# A helical minibinder against a *Hydra* centrosomal protein

The site considered here, on the centrosomal protein of 95 kDa-like from *Hydra vulgaris*, poses a mixed chemical problem. Its helices present a leucine-rich surface, while the neighbouring loops offer acidic side chains, aromatic rings and exposed backbone. A binder must cover nonpolar groups without leaving polar ones short of partners.

Target sequence: MAISKSDDDLIGLANNIVDKLNLSPSILTINQCNHFFFVQVYESILGEKPPGLNSSPVSIEDQIHNVQVVVDSLATDVLDMDLSHIDVQGIVQQNKVQVKNLLEVFDGLLDCLLEELNYEDNFYECTKNKGDDQTKINNSNQN

Starting binder, a two-helix design of 63 residues: MLEQIEEMMARVEARLERVEEMLEETPGDEEAQRRLQELKLKLERQEALMQKVLRKQRRAQSQ

In silico complex, binder last:
């Protein structure tokens, strides 16, 4: 199996989430970032399943539905953000960009929940794109 | 997860209290005031998110 550099970055992002939530197993391939995974991550953070989840998904339409209810709940119940840029069908079809988009949302949520703000480097971003290299914002002209 | 978020929210609340004190201690320092108001807004957003997540977790545990 050929693993590209962008695949390594995505797998690293997914495993950061897995590690923070103390989940198993670790992510080795992008295919593991499927509808079961995102439901699992949601439930681990929020303590409950998203409203409207199909408990026995069989068809691809069931899989799309389940990722959609995760995204909808994150958007309206948790983050109060517009997440319309996330293409759920793309996630179920393992489109790397769409999988990464949802991973970044969860990573940002976890950072906001579990990270302490530093003193002089107060450019901490709770829900922004973590993949935008938050360490470069330190002492940044972007403010 | 619940306990981790509760601990972190207590730290955020303590920092908000410090920021409010610093705002009162730096009248007339426009740069300090602007930076402190920006930090205050970020901490308030973080606290609000923590409260939403805690409410969902506490509801789930009571059911």
């Amino acid at each position: 199996m050929a693993i590209s550099k962008s695949d390594d970055d995505l797998i690293g992002l997914a495993n950061n989430i897995v590690d923070k939530l103390n989940l198993s197993p670790s992510i080795l391939t992008i295919n593991q970032c499927n509808h079961f995974f995102f439901v699992q991550v949601y439930e681990s953070i929020l303590g409950e399943k998203p409203p409207g989840l199909n408990s026995s998904p069989v068809s691809i339409e069931d899989q799309i539905h389940n990722v959609q209810v995760v995204v909808d709940s994150l958007a309206t119940d948790v983050l109060d953000m517009d997440l319309s840029h996330i293409d759920v069908q793309g996630i179920v079809q393992q489109n790397k960009v769409q999988v990464k988009n949802l991973l970044e949302v969860f990573d940002g949520l976890l950072d906001c929940l579990l990270e302490e703000l530093n003193y002089e480097d107060n450019f901490y971003e709770c829900t922004k794109n973590k993949g935008d290299d938050q360490t470069k914002i330190n002492n940044s002209n972007q403010n | 997860m619940l306990e981790q978020i509760e601990e972190m929210m207590a730290r955020v609340e303590a920092r908000l209290e410090r920021v409010e004190e610093m705002l009162e201690e730096t009248p007339g320092d426009e740069e300090a005031q602007r930076r402190l108001q920006e930090l205050k807004l970020k901490l308030e957003r973080q606290e609000a998110l923590m409260q939403k997540v805690l409410r969902k977790q506490r509801r789930a545990q009571s059911q």

All structures and binding outcomes below are computed, and none has been checked by experiment. Each variant is built on, and compared with, the current lead, which is initially the starting design.

## The ends of the interface

The first variant is M1L/M50A. Binder Met1 rests against target Leu114, and Met50, on the second helix, against target Leu113. The predicted effect on binding is a large reduction, and both changes are dropped. The model cannot place this variant reliably. Alanine probably leaves Leu113 less well covered, but the two changes cannot be separated.

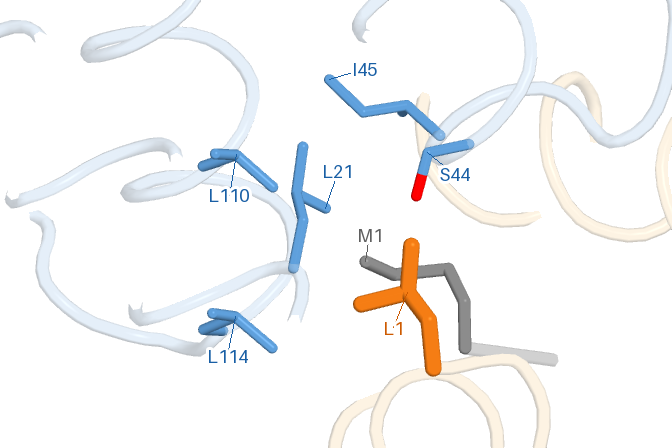
M1L near target Ile45, Leu110 and Leu114, with the old side chain gray, the new one orange and target residues blue. Only one of the repeated predictions is pictured each time, with dashes for its possible hydrogen bonds; only those that persist from model to model count as bonds in the text.

Q57M alters a second-helix glutamine that hydrogen-bonds to the backbone of target Ile45 and lies against target Leu46. The variant is predicted to bind far worse, and no dependable complex emerges. Methionine has similar reach but cannot donate a hydrogen bond, which suggests that nonpolar contact alone is insufficient here.

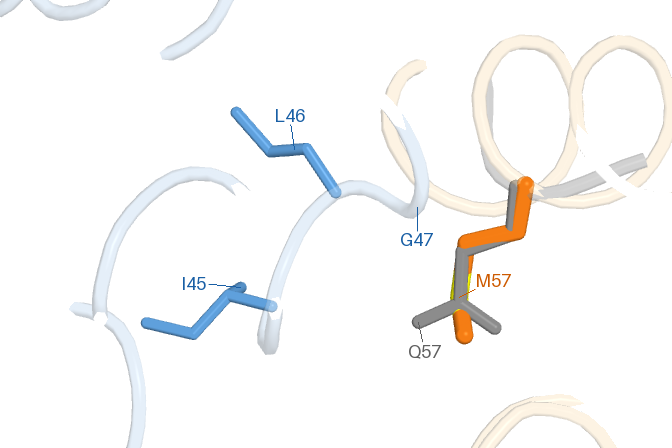
Q57M beside target Ile45, Leu46 and Gly47.

R59H replaces an arginine near the binder's C-terminus that forms a salt bridge with target Glu48. All told, the variant is expected to bind about as well as the current lead and is not retained. His59 hydrogen-bonds to the same glutamate, so a polar partner may suffice without a full charge.

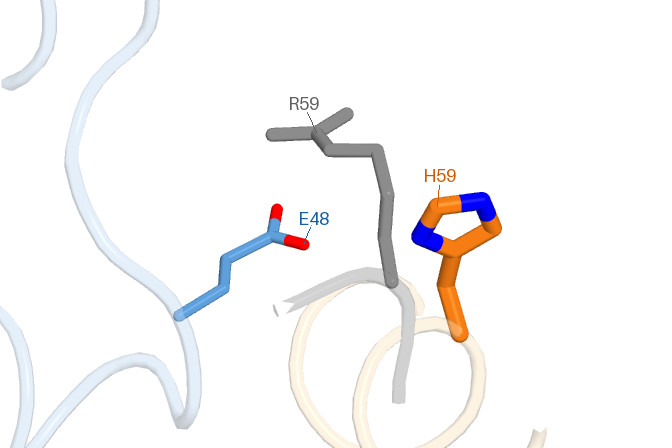
R59H with target Glu48.

## The middle of the second helix

Binder Gln46 hydrogen-bonds to the backbone of target Cys112 and Glu115, where a helix gives way to a loop. Q46A greatly weakens predicted binding, leaving the binder without a well-defined position. Alanine has neither the length nor the polar group for these bonds, the likely cause of the loss.

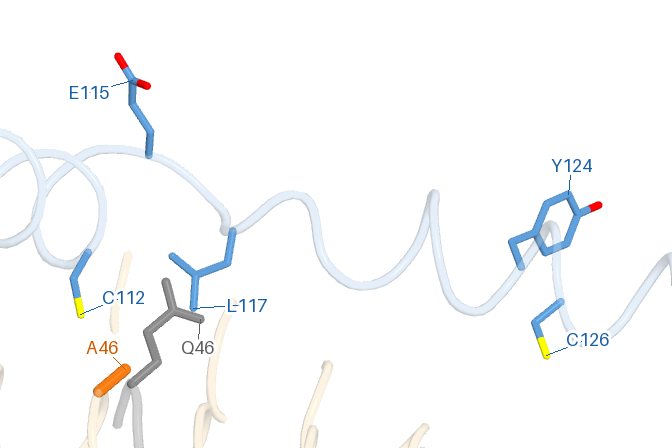
Q46A near target Cys112, Glu115 and Leu117.

L49F changes a binder leucine nestled among target Val78, Leu79, Leu109, Cys112 and Leu113. Carrying it, the binder forms a modelled interaction far weaker than that of the current lead. No trustworthy arrangement is found, perhaps because the broad, rigid ring does not fit a hollow that accommodates leucine.

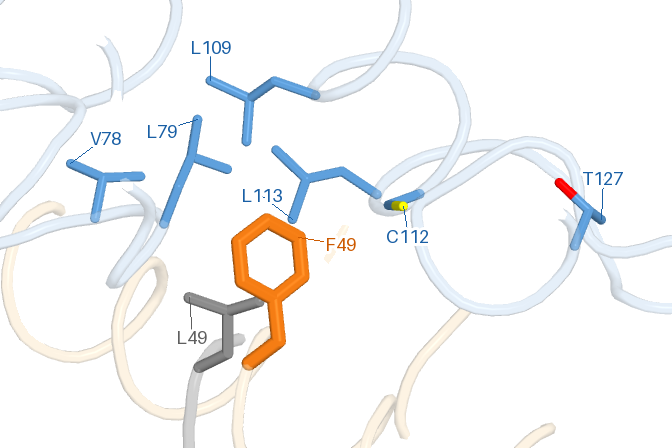
L49F among target Val78, Leu79, Leu109, Cys112 and Leu113.

One helical turn along, V53L enlarges a valine that contacts target Leu46 and Leu113. Its computed effect on binding is a steep reduction, and the binder's placement becomes uncertain. Both residues are hydrophobic, so the difficulty is probably one of size or shape.

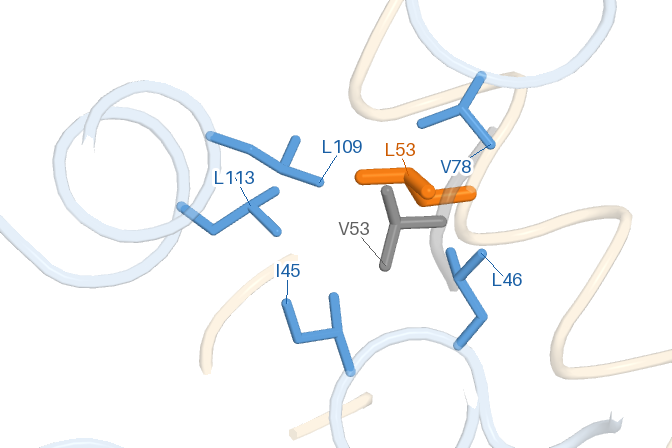
V53L near target Leu46, Val78 and Leu113.

V53M/A60G changes the same valine together with binder Ala60, which touches target Gly47. This variant is predicted to bind much worse, with no reliable complex to inspect. The result is consistent with limited room at position 53, although glycine could also loosen the end of the helix.

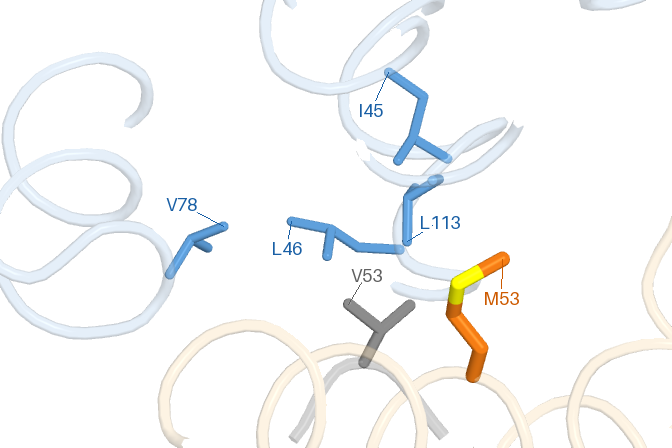
V53M near target Ile45, Leu46 and Leu113.

Q46Y puts an aromatic ring in place of the glutamine bonded to the backbone of target Cys112 and Glu115. Overall, the variant is expected to bind far more weakly, and its docking is unresolved. Tyrosine can donate a hydrogen bond, but its stiff ring may be unable to aim the hydroxyl at this backbone.

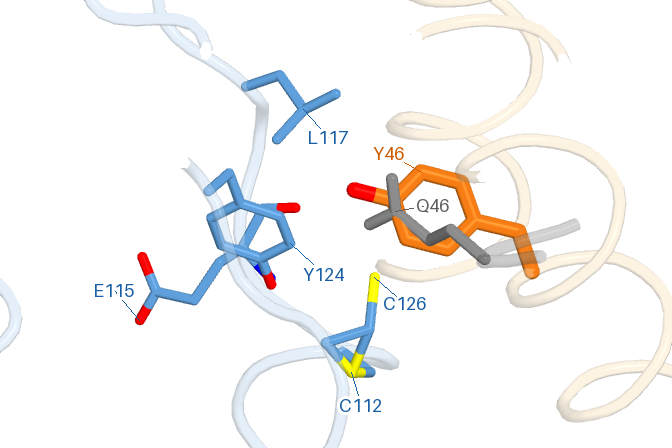
Q46Y laid onto the earlier design's pose, near target Cys112, Glu115 and Leu117.

R45H/Q46V pairs another replacement of that glutamine with a change at binder Arg45, which has no persistent target contact. Together they sharply weaken computed binding, and no credible binding mode is obtained. Valine cannot make the glutamine's hydrogen bonds and is poorly suited to helices; a contribution from His45 remains possible.

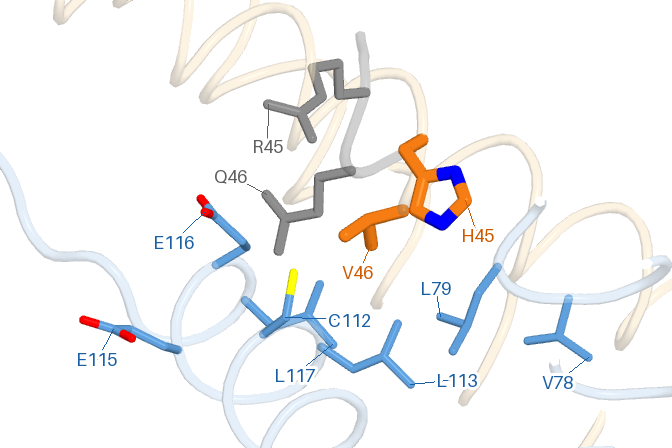
R45H/Q46V near target Val78, Cys112, Leu113 and Glu115.

## The flanks and the backbone contacts

Q4L lies early in the binder's first helix, where Gln4 only grazes target Leu114. With this change, the predicted interaction is weaker than that of the current lead. Leu4 does settle against Leu114, but the binder shifts: Met1 loses that same leucine and Met8 leaves target Glu115, while binder Lys56 gains a salt bridge to target Asp77. The new contacts apparently do not repay those displaced.

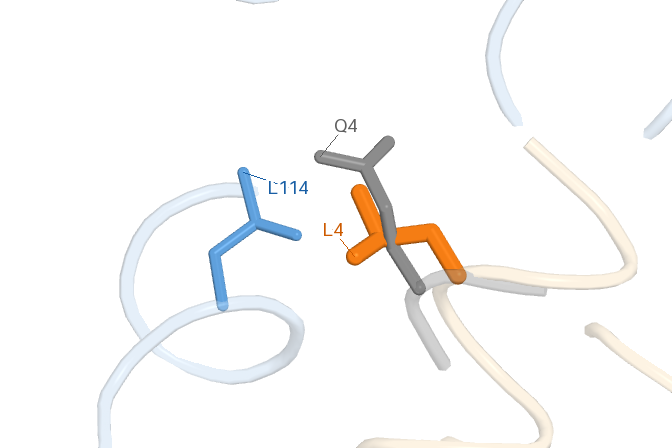
Q4L beside target Leu114.

L39A/Q46L shortens binder Leu39, which has no lasting contact in the starting complex, and again replaces the backbone-bonding Gln46. The modelled effect on binding is a large reduction, and the complex is poorly defined. Leucine is close to glutamine in size, which points to missing hydrogen bonds, though L39A confounds the comparison.

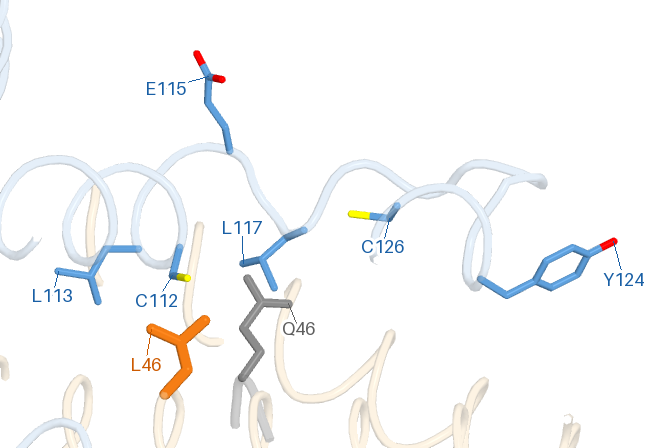
Q46L near target Cys112, Glu115 and Leu117.

K42R exchanges one basic residue for another at a second-helix position without a consistent target partner. The variant is predicted to bind about as well and is not carried forward. Arg42 just brushes target Leu117, and binder Leu39 now meets target Glu120; these peripheral contacts seem to add little.

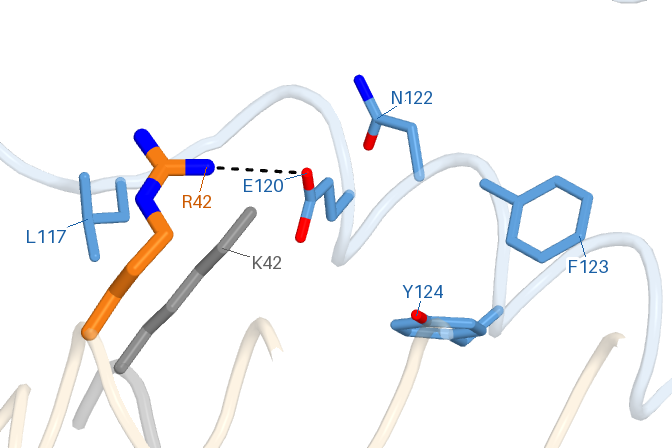
K42R near target Leu117, Glu120 and Phe123.

Q57L/A60Y changes the binder glutamine at target Ile45 and Leu46, and the alanine against target Gly47. On balance, the variant is expected to bind far more weakly, and it finds no convincing placement. Like methionine, leucine forfeits the bond to the Ile45 backbone, and tyrosine may additionally crowd Gly47.

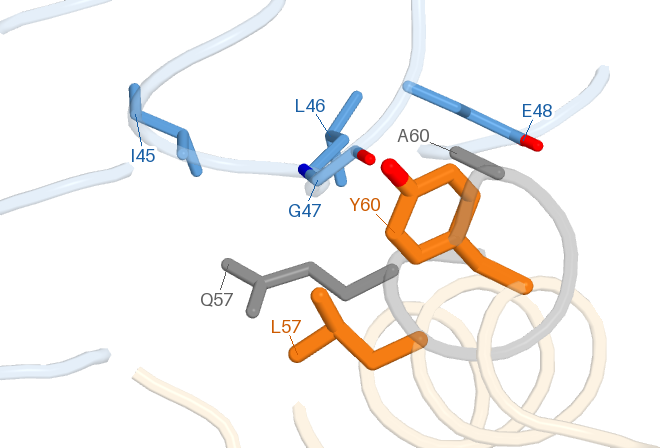
Q57L/A60Y beside target Ile45, Leu46, Gly47 and Glu48.

R15F/R59Q removes two binder arginines: Arg15, on the first helix, hydrogen-bonds to the backbone of target Leu117, and Arg59 pairs with target Glu48. The pair severely weakens predicted binding, leaving no interpretable interface. Since position 59 tolerates histidine, the loss of a polar group at position 15 is the likelier cause, but neither change is tested alone.

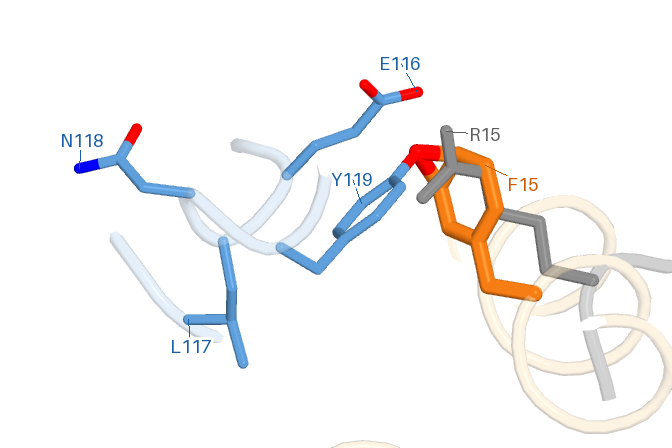
R15F near target Glu116, Leu117, Asn118 and Tyr119.

## The acidic helix end and adjoining loop

Q46R substitutes arginine for the glutamine that engages the backbone of target Cys112 and Glu115. Carrying Q46R, the binder forms a predicted interaction stronger than that of the current lead, and the variant takes its place. Arg46 keeps the backbone hydrogen bonds and also packs against Cys112, while binder Val12 gains contact with target Leu117. Unlike alanine, valine, leucine or tyrosine, arginine carries hydrogen-bond donors on a long, flexible chain, which plausibly explains its fit. Its charge should also suit the acidic surroundings and the carbonyl-rich end of a helix.

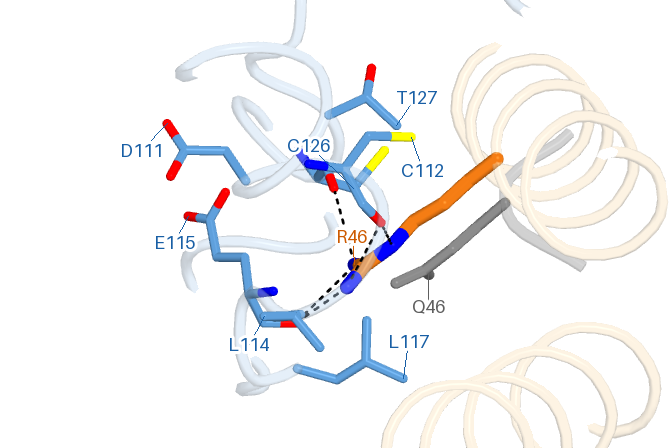
Q46R with target Asp111, Cys112, Glu115 and Leu117.

R15K/L39Y comes next. In the current lead, binder Arg15 lies against target Leu117 and Leu39 against target Phe123. The computed effect on binding is an improvement, and both changes join Q46R in the current lead. Lys15 packs and forms a salt bridge with target Glu116 and hydrogen-bonds to target Asn118. Tyr39 lies along target Leu117, Asn118 and Tyr119, hydrogen-bonding to the backbone of Leu117 and Tyr119.

The binder also shifts, bringing its Met22, Arg35 and Leu36 onto Tyr119, while Val12 leaves Leu117 and Arg46 loses its bond to Cys112. A broader hold on the loop probably accounts for the gain, which cannot be assigned to either change alone.

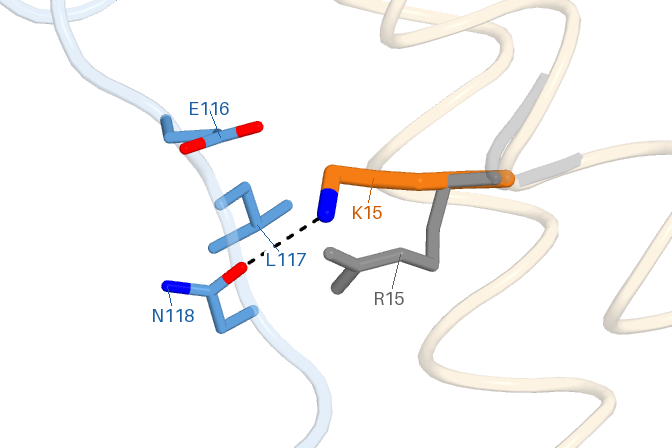
R15K, with the old binder laid onto the new pose, near target Glu116, Leu117 and Asn118.

Y39R replaces the binder tyrosine that runs along target Leu117 to Tyr119 and bonds to that backbone. The variant is predicted to bind far worse, so Tyr39 stays. Arg39 touches target Tyr119 and Phe123 but makes none of the tyrosine's hydrogen bonds. Binder Lys15 loses its salt bridge to target Glu116 and Met22 leaves Tyr119. Smaller gains, including the restored bond from Arg46 to target Cys112, evidently do not compensate. The ring and hydroxyl of tyrosine appear to hold the loop in a way that arginine does not.

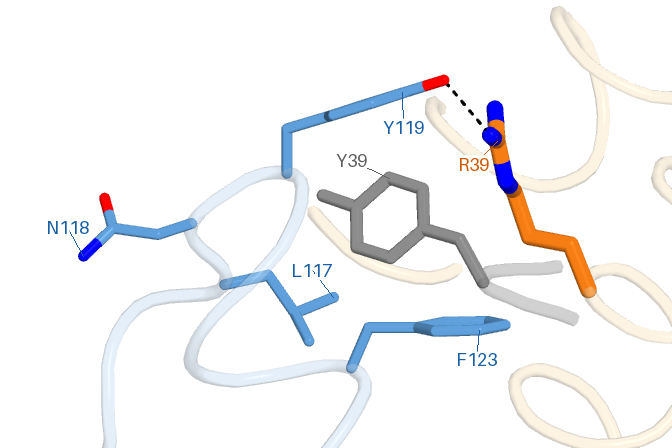
Y39R near target Leu117, Asn118, Tyr119 and Phe123.

## What the site asks of a binder

The best design overall carries R15K/L39Y/Q46R. It is predicted to bind far better than the starting design, and its interface is modelled with confidence.

Final sequence: MLEQIEEMMARVEAKLERVEEMLEETPGDEEAQRRLQEYKLKLERREALMQKVLRKQRRAQSQ

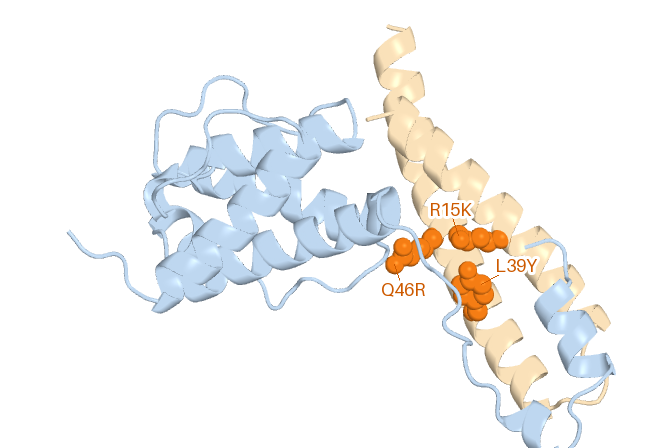
The final complex, with the target pale blue, the binder pale orange and side chains that differ from the start as orange spheres.

The predictions favor a closely fitted aliphatic core, with binder Leu49, Met50 and Val53 gathered around target Leu113. Larger side chains at positions 49 and 53 fare poorly. On the first helix, Met1 and Ile5 cover target Leu114 and Leu113, and adding leucine at position 4 seems to disturb that arrangement.

Around the core, the models favor side chains that hydrogen-bond to exposed target backbone. Position 46 prefers a long, flexible donor: in the final complex, Arg46 bonds to the backbone of target Asp111 and Glu115 and forms a salt bridge with Asp111. Binder Gln57 serves the backbone of target Ile45, and Tyr39 combines backbone bonding with packing along the loop from Leu117 to Tyr119.

Basic residues line the acidic edges, with binder Arg11 and Lys15 at target Glu116, and Lys56 and Arg59 at target Glu48, although histidine is tolerated at position 59. The predictions argue against enlarging the core, placing nonpolar side chains at positions 46 or 57, and trading the tyrosine at position 39 for arginine.